A lone cysteine, set between a glycine and a proline where a loop runs into a helix, marked one edge of this binding site. The target was a MIP18 family-like domain-containing protein from Spirochaetia, possibly one domain of a longer chain, and the binder was a 125-residue nanobody. All structures and effects described here came from computation, and none was measured in an experiment.

Target sequence: MSSLENSIDAKLRTILDPEVGLNIVDLGLVNRVSVKEGDIYIEMTLTSPGCPVGPLILEEVESTLKAEWPEYEVILSLVFDPPWSPERISQEGRKALQL

Starting nanobody: QVQLQESGGGLVQAGGSLRLSCAASGRTSDIDSIGWFRKAPGKEREFVAAINWSDSSTYYADSVKGRFAFSRDNAKNTVYLQMNSLKPEDTAVYYCVAFVLEPISTRVELFRTYWGQGTQVTVSS

Predicted structure:
Amino acid sequence: MSSLENSIDAKLRTILDPEVGLNIVDLGLVNRVSVKEGDIYIEMTLTSPGCPVGPLILEEVESTLKAEWPEYEVILSLVFDPPWSPERISQEGRKALQL
Amino acid sequence: QVQLQESGGGLVQAGGSLRLSCAASGRTSDIDSIGWFRKAPGKEREFVAAINWSDSSTYYADSVKGRFAFSRDNAKNTVYLQMNSLKPEDTAVYYCVAFVLEPISTRVELFRTYWGQGTQVTVSS
Repeated sequence: MSSLENSIDAKLRTILDPEVGLNIVDLGLVNRVSVKEGDIYIEMTLTSPGCPVGPLILEEVESTLKAEWPEYEVILSLVFDPPWSPERISQEGRKALQL
Repeated sequence: QVQLQESGGGLVQAGGSLRLSCAASGRTSDIDSIGWFRKAPGKEREFVAAINWSDSSTYYADSVKGRFAFSRDNAKNTVYLQMNSLKPEDTAVYYCVAFVLEPISTRVELFRTYWGQGTQVTVSS
């Protein structure tokens, strides 16, 4: 992982899922972060395909990264195969949710 | 590929009401949801409300819950935001946004946003 990709990961940790109250990285919504030729690629999932706040989370990801790295285009894709499961919640996330 | 036209802004006294309209045109079949954001001078752009395109379920920012409500009428591809009990702090340019999930394979959707040009809402005390 590049230094830029680490910085992007840190910034994504500031974004919360408003239904769960946990940041999207610890919740396991971020599958992949990569940077290629002036573009930031984020592959994400959601806790379910019908998540009603899903588009709001995705918009916040896009706008947050664009504000920090305005010369990059943010390419945000959504995937559900494999589907999200609670096993994807990090140890820090489990502690924060008192699980 | 999606164009949005907002209308219904204006000047109103505190405690008053306005109804914003957002008409979508173009390639509307991929719209997942329509939302409203607002931008006041000296403040960051703020989420206001969103409505799911297919089932009309809604989500509101805490600051507007109970005062703002979405509706749809028989007019196709148009949503309305009823804004009641308006306060001076609701003064902003209101932007309609279409959230689009474009299928690029059987398992992957690309996220895109399309924004209107905005409509001014001014609430005087």

Residues are numbered sequentially along each chain, without an antibody numbering scheme. On the target, the helix following Cys51 presented Val53, Pro55, Leu56, Leu58 and the acidic Glu59 and Glu62. Beside it ran a strand from Ile75 to Val79, leading to Phe80 and Asp81. The nanobody met the helix with its framework, CDR2 and CDR3, and paired CDR3 with the strand through backbone hydrogen bonds. Each mutant was made from the current lead, initially the starting design, and compared with it.

The first mutant, Phe99→Leu in CDR3, was predicted to be severely damaging. The phenylalanine had rested against the target's Pro55 and Glu59, and with leucine no reliable complex could be modelled. A flat ring stacks well on proline, and the smaller, branched leucine probably could not cover the same surface.

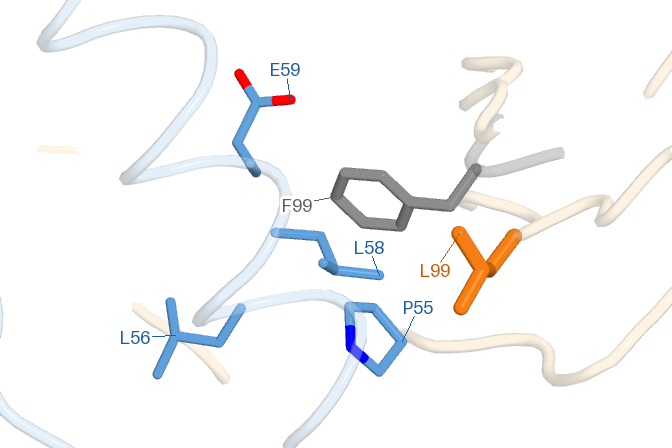
Phe99→Leu beside the target's Pro55, Leu56, Leu58 and Glu59, with the old side chain in gray, the new one in orange and target residues in blue. Each close-up shows one of several predicted models, with close polar atoms joined by dashes; the description keeps to bonds found in a majority of the models.

With Val108→Leu, also in CDR3, predicted affinity fell. Valine had touched the target's Val79, while leucine reached Ser77 as well, so the contacts did not explain the loss. One possibility is that valine, branched at its beta carbon, better suited the extended backbone needed beside a strand.

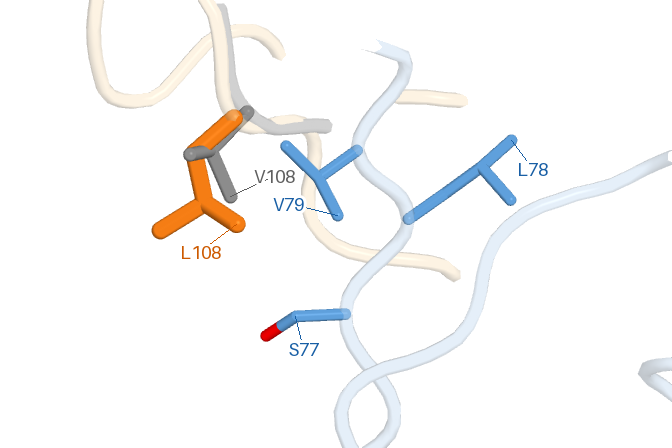
Val108→Leu near the target's Ser77, Leu78 and Val79.

Combining Ser33→Asn in CDR1, Tyr59→Ala in CDR2 and Thr113→Tyr in CDR3 lowered predicted affinity sharply. No dependable binding arrangement emerged. The serine and threonine had only grazed the target, whereas the tyrosine had covered its Val53 and Leu56. Removing that ring was a plausible cause, though the three changes could not be separated.

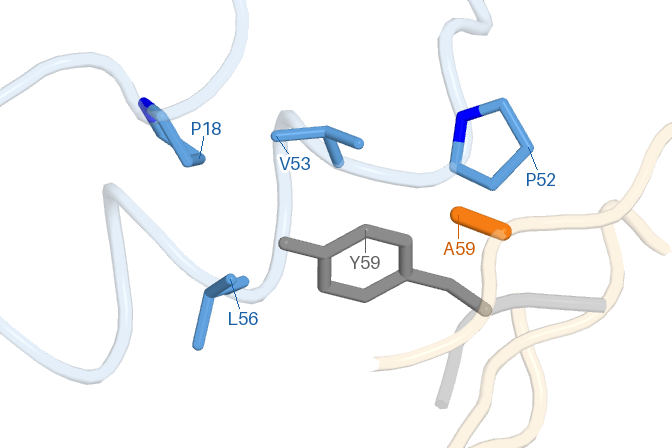
Tyr59→Ala with the target's Pro18, Pro52, Val53 and Leu56.

The CDR3 changes Phe99→Trp, Leu110→Ile and Phe111→Leu were together predicted to be very damaging. The binder's Leu110 had made little contact, but its Phe111 had lain against the target's Leu58, Glu59 and Leu76 and formed a backbone hydrogen bond with Leu76. Enlarging one ring while removing another may have spoiled the fit, but the modelled complex was too uncertain to show how.

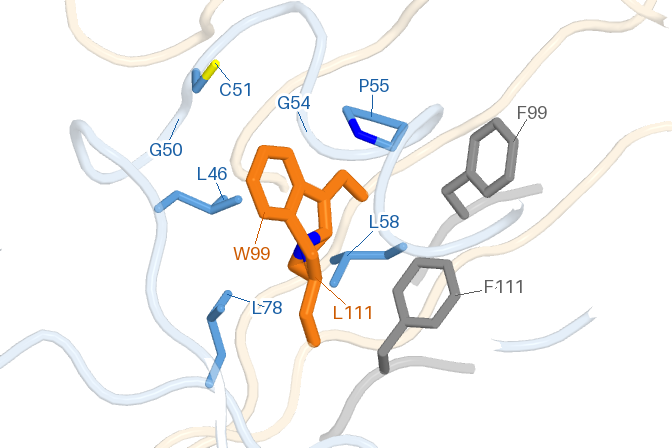
Phe111→Leu and Phe99→Trp among target residues including Cys51, Pro55, Leu58 and Leu78.

Predicted affinity dropped steeply for Ala50→Asp in CDR2 with Leu110→His and Phe111→Tyr in CDR3. The alanine had made no lasting target contact, and the mutant gave no credible complex to inspect. Each change added polarity, which is costly if buried without a partner, and the aspartate also brought negative charge toward an acidic target. Any of them could have contributed.

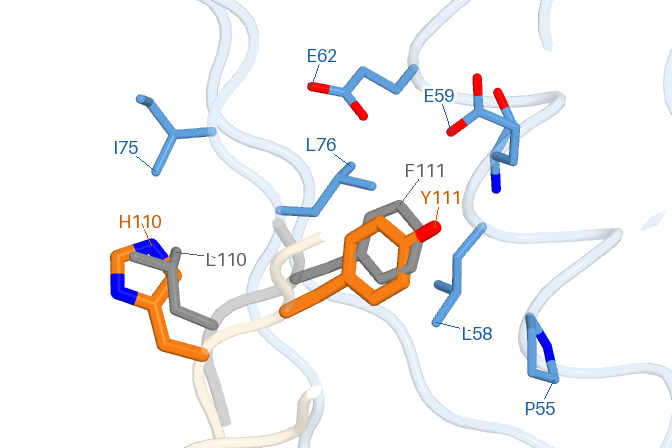
Phe111→Tyr and Leu110→His near the target's Leu58, Glu59, Glu62, Ile75 and Leu76.

Asp32→Phe and Ser33→Val in CDR1, made with Glu109→Phe in CDR3, were predicted to be tolerated, leaving the ranking about level. The CDR1 residues went from brushing the target's Pro55 to packing on it, with Phe32 also reaching Pro49 and Val33 reaching Pro52. The binder's Phe109 kept the backbone hydrogen bond to the target's Leu78 and added contact with Phe80. Other contacts formed too, while framework Phe37 lost touch with the target's Glu59. The extra hydrophobic contact brought no net gain, and the changes were not kept.

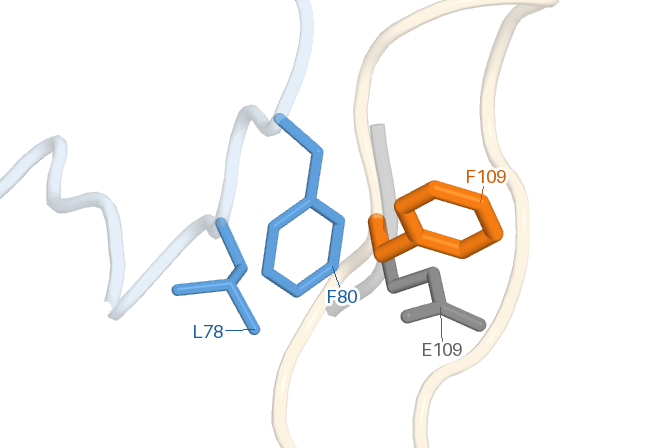
Glu109→Phe alongside the target's Leu78 and Phe80.

A mutant carrying Ser33→Tyr in CDR1 with Arg107→Glu and Val108→Thr in CDR3 was predicted to be damaging. The new tyrosine packed on the target's Pro55 and hydrogen-bonded to the Cys51 backbone, and the threonine still touched Val79. At binder position 107, however, a salt bridge with the target's Asp81 gave way to two negative charges close together. That repulsion may have outweighed the new contacts.

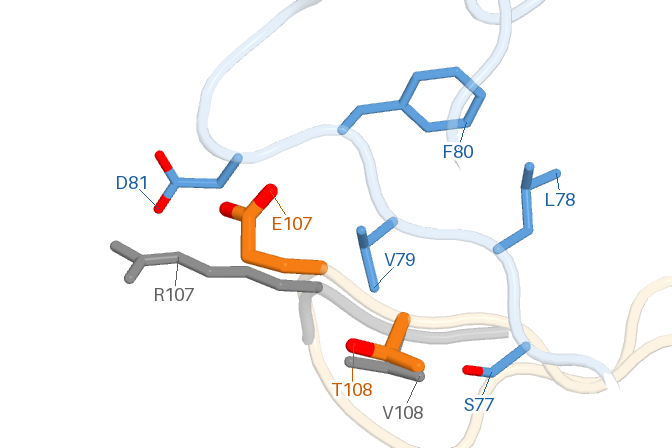
Arg107→Glu and Val108→Thr along the target's Ser77 to Asp81.

For Asp32→Ile in CDR1, Tyr59→Val in CDR2 and Thr113→His in CDR3, the predicted fall in affinity was large. Isoleucine packed on the target's Pro55 and histidine gained a hydrogen bond to Glu62. The short valine, though, scarcely reached Val53 and Leu56, the target pair that tyrosine had covered, and the binder's Phe37 lost its contact with Glu59. Suspicion again fell on the missing tyrosine ring.

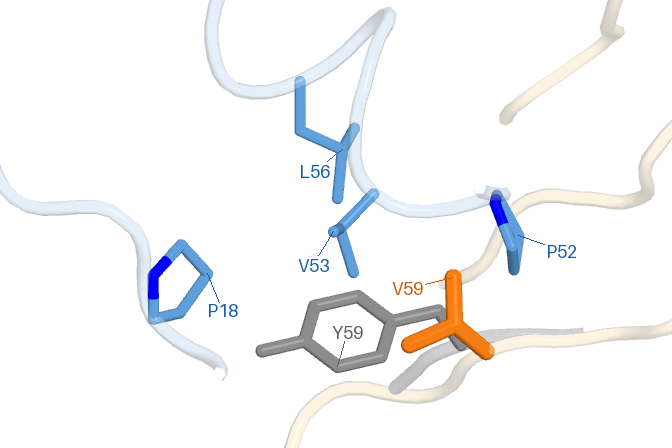
Tyr59→Val facing the target's Pro18, Pro52, Val53 and Leu56.

Tyr59→Asn in CDR2, joined by Phe99→Leu and Glu109→Asp in CDR3, was predicted to be heavily damaging. Two rings had been taken off the target helix, and no trustworthy complex was found. The leucine change had been as disruptive alone, so little could be learned about the other two.

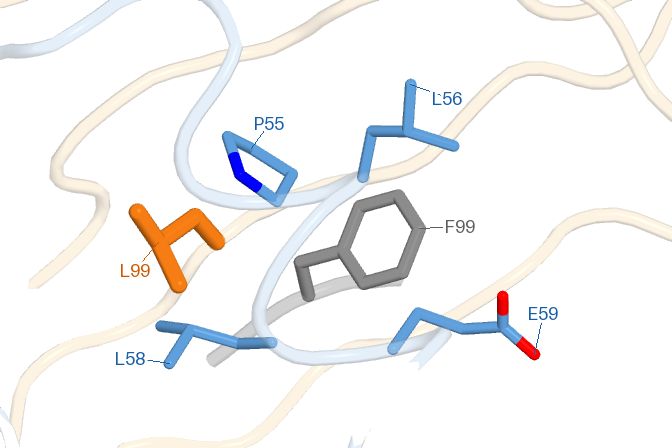
Phe99→Leu against the target's Pro55, Leu56, Leu58 and Glu59.

When Leu101→Phe, Glu109→Ile and Phe111→Tyr were combined in CDR3, predicted affinity fell a long way. Phe101 added the target's Leu58 to the existing Leu78 contact, and Ile109 packed on Leu78 and Phe80. Tyr111 kept its hold on the target's Leu58 and Leu76 but lost Glu59, while the binder's Arg107 and Val108 stopped packing on Asp81 and Val79. The added hydroxyl may have displaced the loop, although that change was never tested alone.

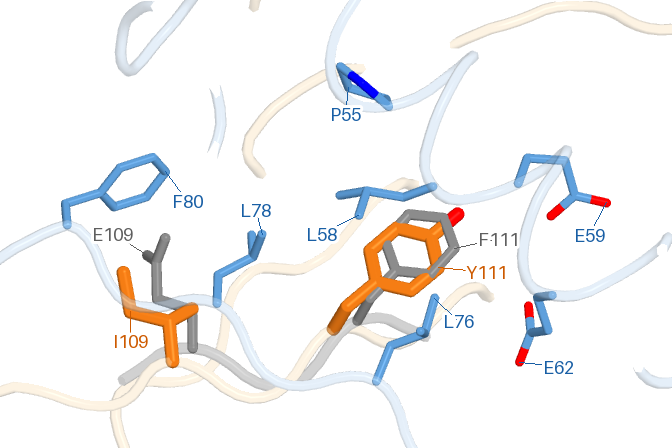
Phe111→Tyr and Glu109→Ile near the target's Leu58, Glu59, Leu76, Leu78 and Phe80.

The single CDR3 change Arg107→Gly was predicted to be advantageous. It gave up the salt bridge and packing with the target's Asp81, leaving only faint contact with Leu78, Val79 and Phe80, so contacts did not account for the gain. Exposed salt bridges often contribute little, and glycine may have let the loop settle more easily without introducing the repulsion of a glutamate. This mutant became the current lead.

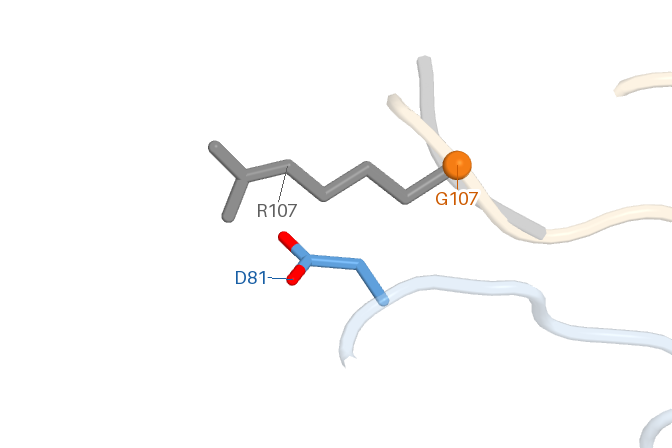
Arg107→Gly next to the target's Asp81.

Tyr59→Leu in CDR2, with Phe99→Ile and Glu109→Val in CDR3, reduced predicted affinity greatly. Leucine held the target's Leu56 but lost Val53. Isoleucine touched only Pro55, where the phenylalanine of the current lead spanned Pro55, Leu56 and Glu59. Valine preserved the backbone bond to the target's Leu78 and packed on it. The thinner coverage of the helix suggested that hydrophobicity alone could not replace the breadth of the rings.

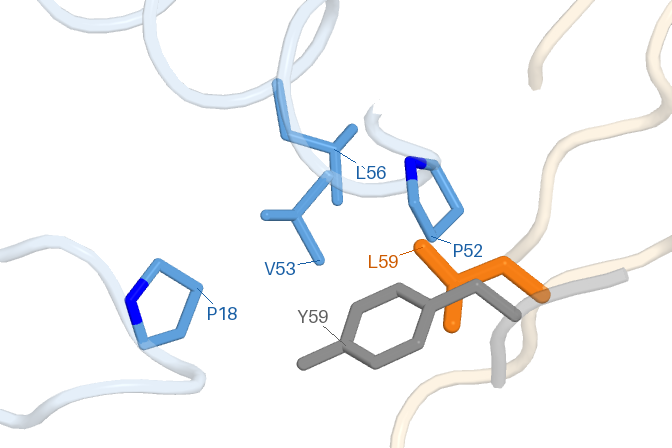
Tyr59→Leu with the target's Pro18, Pro52, Val53 and Leu56.

Ser33→Thr in CDR1 was predicted to be tolerated, with little change either way. The extra methyl group turned a glancing contact with the target's Pro55 into packing, apparently too small an addition to matter. Serine was retained.

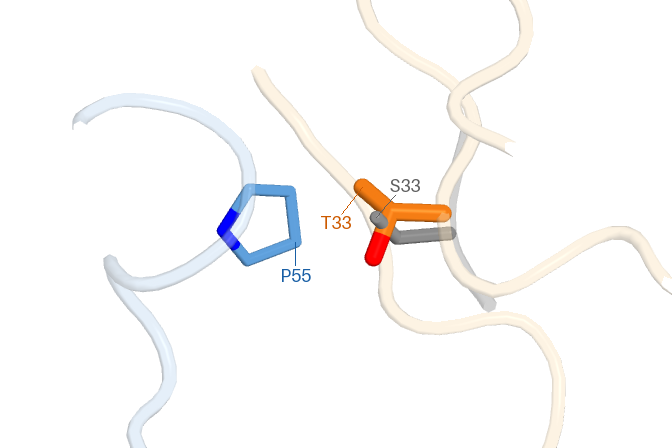
Ser33→Thr beside the target's Pro55.

With Asp32→His in CDR1 and Leu101→Phe and Thr113→Lys in CDR3, predicted affinity rose. Histidine packed on the target's Pro55 and hydrogen-bonded to the Pro49 backbone. Where leucine had touched only the target's Leu78, phenylalanine also reached Leu46, Pro55, Leu58 and Phe80, bridging helix and strand. Lysine formed salt bridges with Glu59 and Glu62, target residues that threonine had hardly reached. The binder's Val108 and Trp115 lost their contacts with Val79 and Glu59, respectively.

Fuller packing and better charge matching both offered explanations, but no one change could be credited. Leu101→Phe had also appeared in a much poorer mutant, a reminder that a combination can say little about its parts. All three changes passed into the current lead.

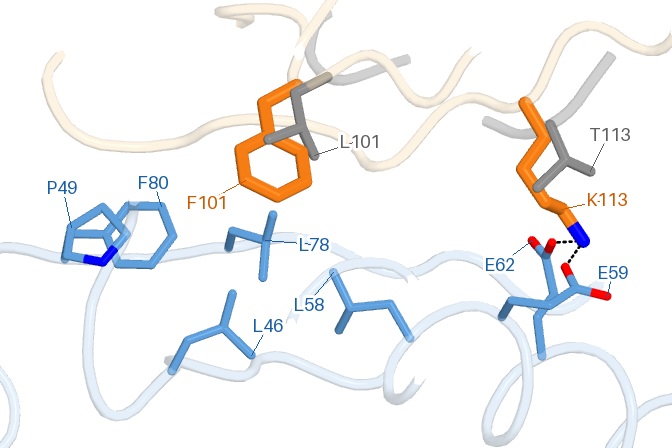
Leu101→Phe and Thr113→Lys among the target's Leu46, Leu58, Glu59, Glu62, Leu78 and Phe80.

Phe99→Leu, repeated in CDR3 of this new background, was predicted to be strongly damaging. This time a complex could be examined, and leucine kept the target's Pro55 while losing Leu56 and Glu59. That supported the inference that the ring was needed to span the helix face, even with the gains made elsewhere.

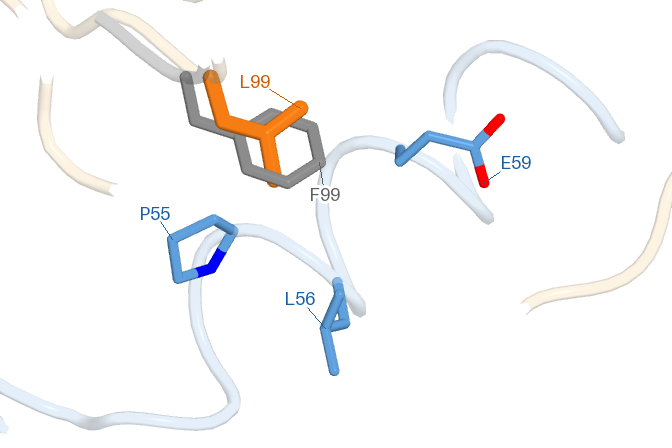
Phe99→Leu near the target's Pro55, Leu56 and Glu59.

Glu109→Tyr in CDR3 raised predicted affinity. The backbone hydrogen bond to the target's Leu78 remained, and the new ring packed on Phe80. The binder's His32 also gained contact with Gly50, and its Val108 returned to Val79. Aromatic packing and removal of a negative charge near an acidic surface could both have helped. Phenylalanine had made the same contact earlier without a net gain, but alongside other changes and in a different background. The tyrosine was kept.

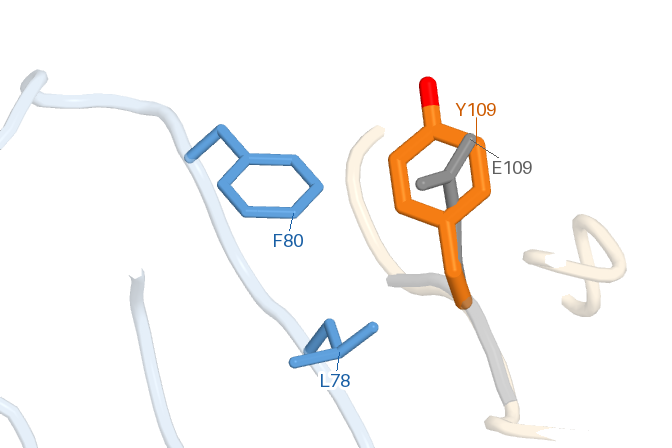
Glu109→Tyr alongside the target's Leu78 and Phe80.

That mutant was the best design overall, carrying Asp32→His, Leu101→Phe, Arg107→Gly, Glu109→Tyr and Thr113→Lys. Its interface was modelled with confidence, and its predicted affinity stood far above that of the starting design.

Final nanobody: QVQLQESGGGLVQAGGSLRLSCAASGRTSDIHSIGWFRKAPGKEREFVAAINWSDSSTYYADSVKGRFAFSRDNAKNTVYLQMNSLKPEDTAVYYCVAFVFEPISTGVYLFRKYWGQGTQVTVSS

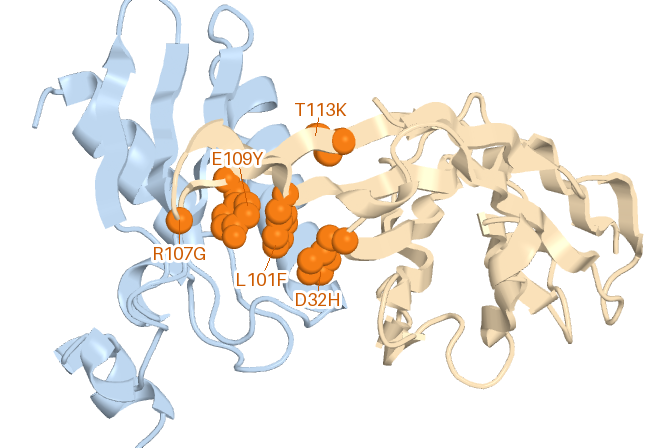
The whole final complex, with the target in pale blue, the binder in pale orange and side chains that differ from the start as orange spheres.

For this target, the predictions favored broad aromatic side chains over the helix face from Val53 to Glu59. The binder's Phe99 had the firmest support, and every combination that replaced Tyr59 or Phe111 also fared much worse. Framework Phe37 and Phe47 covered the target's Leu56, and framework Arg45 paired with Glu59, though none was varied. Along the strand, the preferred binder kept its backbone bonds to the target's Leu76 and Leu78, with glycine at 107, valine at 108 and tyrosine at 109 against the target's Phe80. Histidine at 32 by the proline-rich loop, phenylalanine at 101 between helix and strand, and lysine at 113 by the paired glutamates were favored as a set. The predictions argued against smaller aliphatic replacements for the helix-facing rings, against leucine at 108 and, less certainly, against a hydroxyl at 111 or negative charge beside the target's Asp81.